Scientist: A tyrosine sits among charged side chains on a helix of our target, a transcriptional repressor from Oceanidesulfovibrio, possibly just one domain of it.

The target sequence is: MNTRDHTPHDLLADAGIEDTPLRHLVVRLLAEADRPLAALDILERVRREQSINKVSLYRILDLLVEHGLVRRLSSPAPPDRAFRYCLPGGGKPHHCHFYCTRCRRMECLDCSEAPALLERLAGERGLVVMSSDIRLDGLCEECARETAPQVREAN

The starting minibinder, 86 residues long, is: PTKEERRAQRYRETKAYVQKMSLRDAELDLEYLKKRIEGYRPILEAAARGEGGGLTEEDIRAYQEEYEEFLDIKATTEEVIREKKQ

Colleague: All the structures and outcomes here are computed, not measured. That tyrosine is the target's Tyr58, with Lys54, Val55 and Arg59 nearby. Each variant is built on and compared with the incumbent, the best design so far.

Scientist: What does Tyr32Phe, in the binder's second helix, do to binding?

Colleague: Essentially nothing, by prediction, so the starting design stays. Either ring rests against the target's Val55, Tyr58 and Arg59, suggesting that the hydroxyl adds little here.

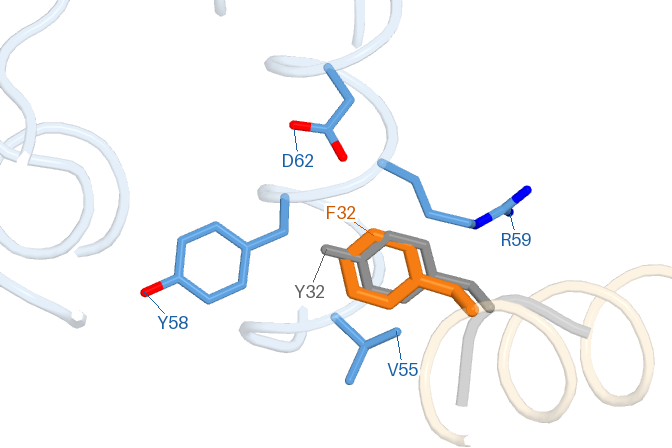
Tyr32Phe is shown with the old side chain gray, the new one orange, and target Val55, Tyr58, Arg59 and Asp62 blue. In every panel, a dashed line is a polar contact in that particular model; the discussion ignores those that don't recur across predictions.

Scientist: Does Leu33Ile, next door, leave binding unchanged?

Colleague: No, predicted binding goes down, so leucine stays. It touches target Val55, whereas the variant cannot be placed reliably. Isoleucine branches closer to the backbone, which may fit this helical position poorly.

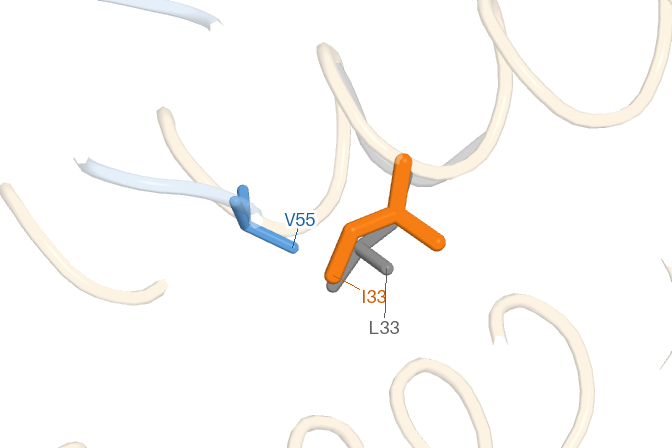
Leu33Ile is shown beside target Val55.

Scientist: Is it worth combining Leu28Gln and Tyr32Ile with Glu66Val in the third helix?

Colleague: Probably not; binding is predicted to fall sharply. In the incumbent, Leu28 and Tyr32 lie against target Arg59, while Glu66 forms a salt bridge with target Lys54 and a hydrogen bond to Tyr58. Valine can make neither bond, but with no dependable structure, no single substitution takes the blame.

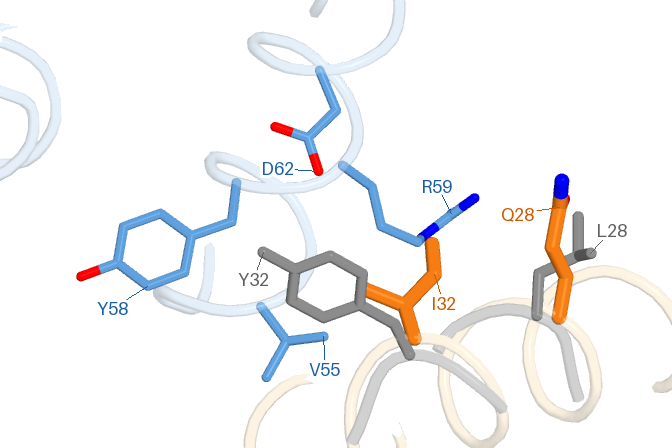
Tyr32Ile and Leu28Gln are overlaid on the earlier pose, near target Val55, Tyr58, Arg59 and Asp62.

Scientist: Would Arg36Leu, in the second helix, make binding weaker or stronger?

Colleague: Stronger, the prediction says, and this becomes the incumbent. Both side chains meet target Tyr58, but leucine may offer the ring a better nonpolar surface than flexible, charged arginine. The binder's Asp29 also gains packing against target Ser56, and its Tyr32 against target Asp62.

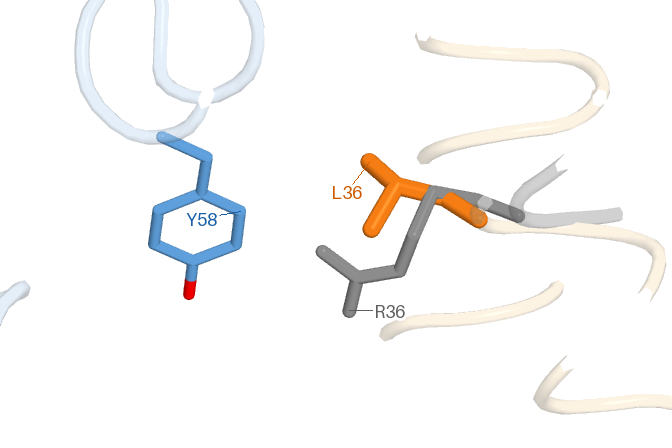
Arg36Leu is shown beside target Tyr58.

Scientist: Is the variant with Phe70His, in the third helix, going to bind worse?

Colleague: Yes, far worse in the model. Phenylalanine covers the target's Lys54, Val55 and Tyr58; the smaller, more polar histidine reaches only Lys54. Binder Glu66 also loses its bonds to Lys54 and Tyr58, so nonpolar bulk here may support the neighboring contacts.

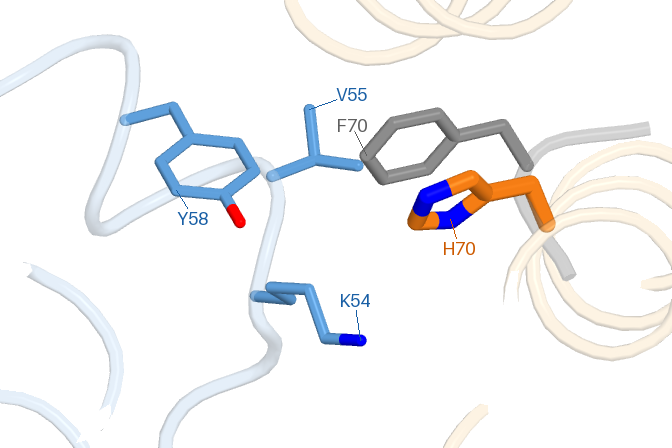
Phe70His is shown with target Lys54, Val55 and Tyr58.

Scientist: What follows from Tyr32Thr together with Ala62Ile in the third helix?

Colleague: Predicted binding weakens, and the incumbent stands. Its Tyr32 hydrogen-bonds to target Asp62 and the backbone of Tyr58. Threonine still touches the target helix but makes neither bond, and binder Glu66 loses its polar contacts too. Binder position 62 only grazes target Arg81 either way. The lost ring is a plausible cause, though not an isolated one.

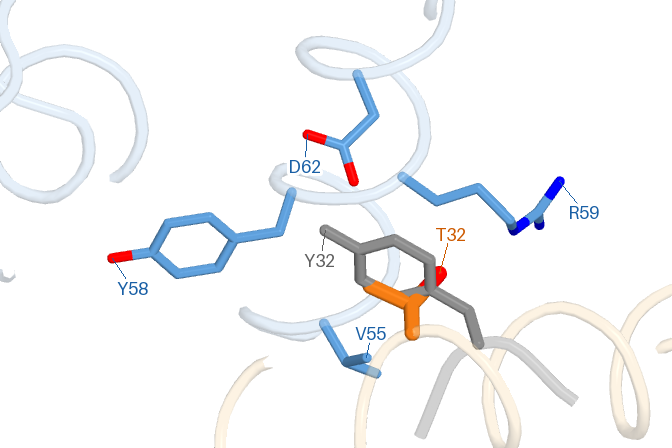
Tyr32Thr is shown with target Val55, Tyr58, Arg59 and Asp62.

Scientist: Does Leu33Ala with Ile73Leu, in the third helix, leave binding unchanged?

Colleague: Yes, about unchanged as computed, so neither is kept. Alanine gives up most of the contact with target Val55, while the new Leu73 maintains its own and adds target Asn53. The effects might cancel, or both might be small.

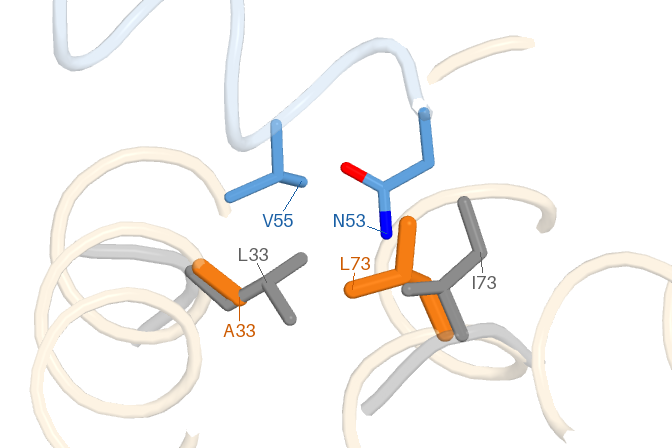
Ile73Leu and Leu33Ala are shown with target Asn53 and Val55.

Scientist: How about Leu33Phe with Leu55Asn in the binder's loop? Worth it?

Colleague: Probably not; a large loss of binding is predicted, and the variant's placement is uncertain. Phenylalanine may crowd target Val55, where leucine fits. Binder Leu55 only brushes target Pro78 and Pro79, but a polar replacement could disturb the binder's own fold.

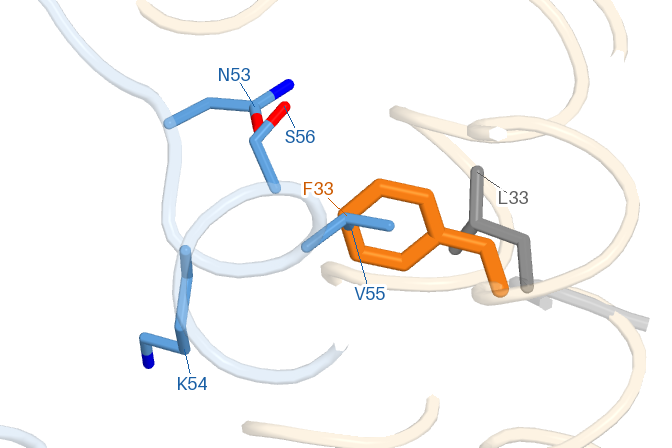
Leu33Phe is overlaid on the earlier pose, near target Asn53, Lys54, Val55 and Ser56.

Scientist: Would Leu33His plus Tyr40Asp, both in the second helix, bind more weakly or more strongly?

Colleague: Much more weakly, by prediction, with no trustworthy arrangement of the complex. Histidine puts a polar ring where leucine meets target Val55, a likely mismatch. Binder Tyr40 hardly reaches target Arg81, yet a new charge there could also contribute.

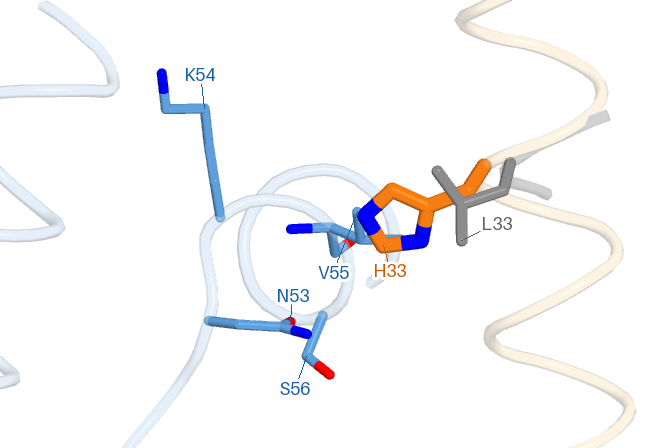
Leu33His is overlaid on the earlier pose, near target Asn53, Lys54, Val55 and Ser56.

Scientist: Will Tyr17His in the first helix, with Tyr63Asn and Glu69Ala in the third, bind worse?

Colleague: Yes, it is expected to bind far worse. The incumbent's Tyr17 lies across target Ser51, Ile52 and Asn53 and hydrogen-bonds to Ser56. Its Tyr63 meets target Pro79 and Arg81, and its Glu69 pairs with target Lys54. Every replacement is smaller, but the variant has no reliable pose to show which loss matters.

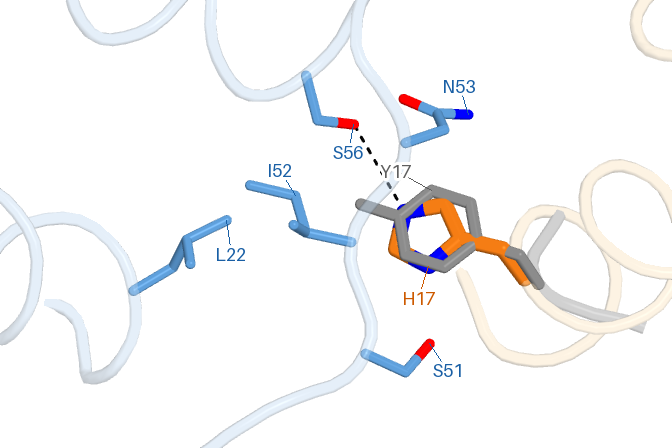
Tyr17His is shown with target Leu22, Ser51, Ile52, Asn53 and Ser56.

Scientist: What effect do Leu36Gln and Phe70Leu have together?

Colleague: Modelled binding becomes much weaker, so both are dropped. Glutamine loses leucine's steady contact with target Tyr58, and the new Leu70 merely skims target Val55. Uncovering Tyr58 from both binder helices at once may explain the fall.

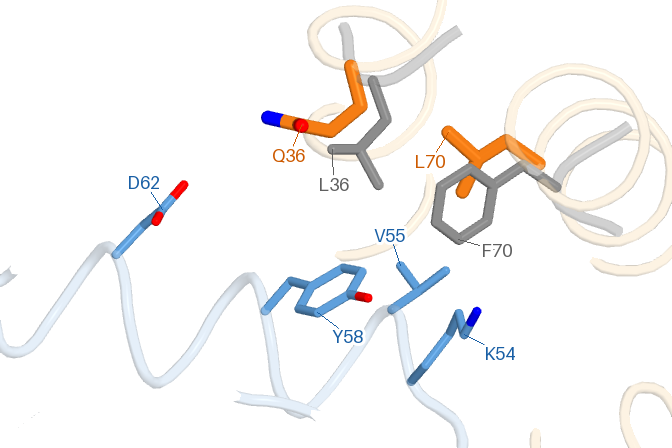
Phe70Leu and Leu36Gln are shown with target Lys54, Val55, Tyr58 and Asp62.

Scientist: Does pairing Tyr32Phe with Tyr40Leu leave binding as it is?

Colleague: No, predicted binding goes up, giving a new incumbent. Phenylalanine stays against target Tyr58, Arg59 and Asp62 without tyrosine's hydrogen bonds, and Leu40 has no lasting contact with the target. Binder Leu55 now meets target Arg81, while binder Tyr63 leaves Pro79. These contacts don't clearly explain the gain, and Tyr32Phe alone is neutral in the starting design, so credit goes to the pair.

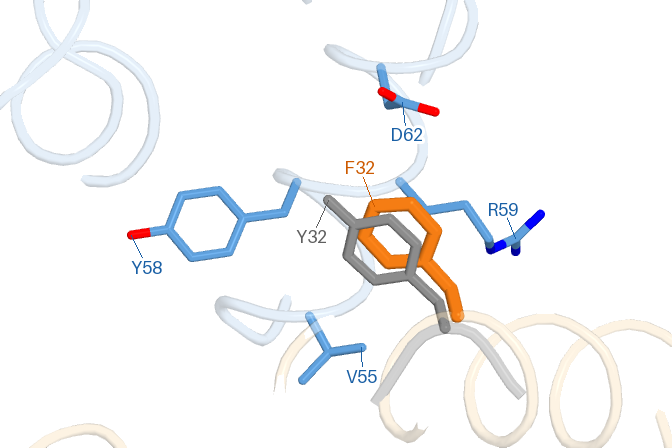
Tyr32Phe is shown with target Val55, Tyr58, Arg59 and Asp62.

Scientist: Are Gln9Arg in the first helix, Leu33Ala, and Thr77Tyr in the third worth making?

Colleague: Probably, yes. A gain in binding is predicted, and all three carry forward. Tyr77 reaches target Asn53, which threonine does not, and Ala33 still touches target Val55. The binder's Thr14 gains a hydrogen bond to Asn53, and its Ile73 settles against it too. Position 9 holds no stable contact before or after. Enclosing Asn53 may be the benefit, though no substitution is tested alone.

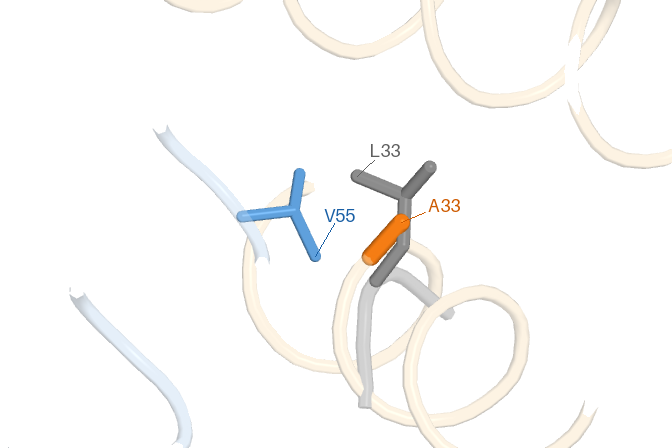
Leu33Ala is shown beside target Val55.

Scientist: Would a variant with Leu28Ala, Glu66Phe and Phe70Leu be weaker than the incumbent, or stronger?

Colleague: Probably neither; computed binding is roughly equal, so the incumbent remains. Ala28 still touches target Arg59. Phe66 trades glutamate's bonds to target Lys54 and Tyr58 for packing against Tyr58, just as Leu70 withdraws from it. One ring may be standing in for the other.

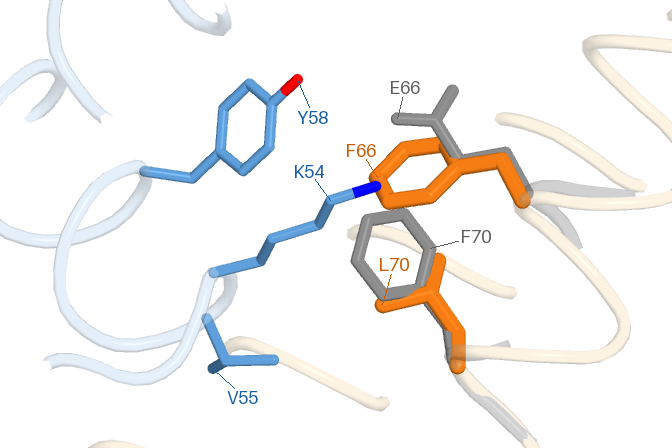
Glu66Phe and Phe70Leu are shown with target Lys54, Val55 and Tyr58.

Scientist: Is Phe32Gln with Ala33Met going to bind worse?

Colleague: Yes, worse by prediction, and neither is kept. Glutamine adds a hydrogen bond to target Asp62, and methionine still meets target Val55. However, binder Glu66 loses its hydrogen bond to target Tyr58, Phe70 leaves that ring, and Thr14 loses its bond to target Asn53. Either substitution might shift how the binder sits.

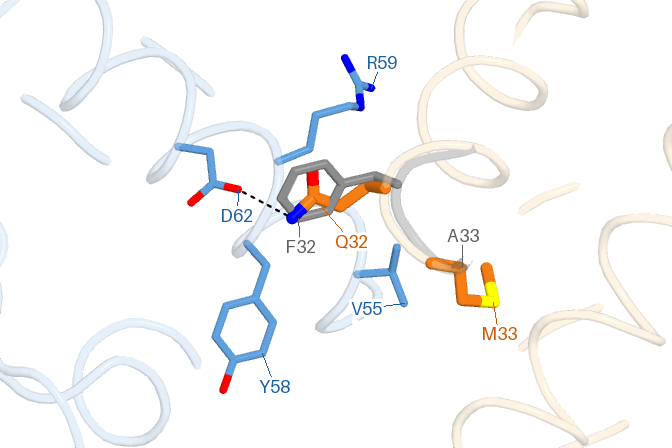
Phe32Gln and Ala33Met are shown with target Val55, Tyr58, Arg59 and Asp62.

Scientist: Which design is best overall?

Colleague: The one carrying Gln9Arg, Tyr32Phe, Leu33Ala, Arg36Leu, Tyr40Leu and Thr77Tyr. It is predicted to bind far better than the start, with a confidently modelled interface.

Its sequence is: PTKEERRARRYRETKAYVQKMSLRDAELDLEFAKKLIEGLRPILEAAARGEGGGLTEEDIRAYQEEYEEFLDIKATYEEVIREKKQ

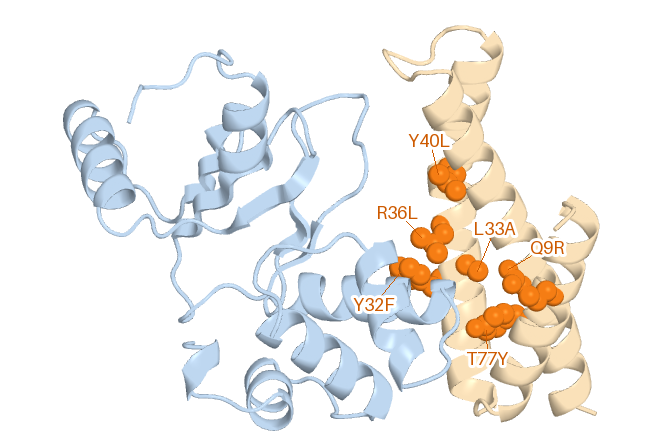
The final complex shows the target in pale blue and the binder in pale orange, with side chains that differ from the start as orange spheres.

Scientist: So what does this target want from a binder?

Colleague: The predictions favor nonpolar cover around target Tyr58: an aromatic ring at binder position 32, leucine at 36 and phenylalanine at 70, although a ring at 66 may compensate for leucine at 70. Facing target Val55, position 33 accepts alanine or leucine.

Around that core, the binder's Thr14, Tyr17, Ile73 and Tyr77 gather at target Asn53. Acidic side chains answer the target's positive charges, with binder Asp29 pairing with Arg59, and binder Glu66 and Glu69 with Lys54.

The predictions argue against isoleucine at 33 and histidine at 70. Less certainly, because the evidence comes from combined substitutions, they also disfavor rings at 33, losing the ring at 32, shrinking Tyr17, Tyr63 and Glu69 together, and stripping cover from target Tyr58 without replacing it.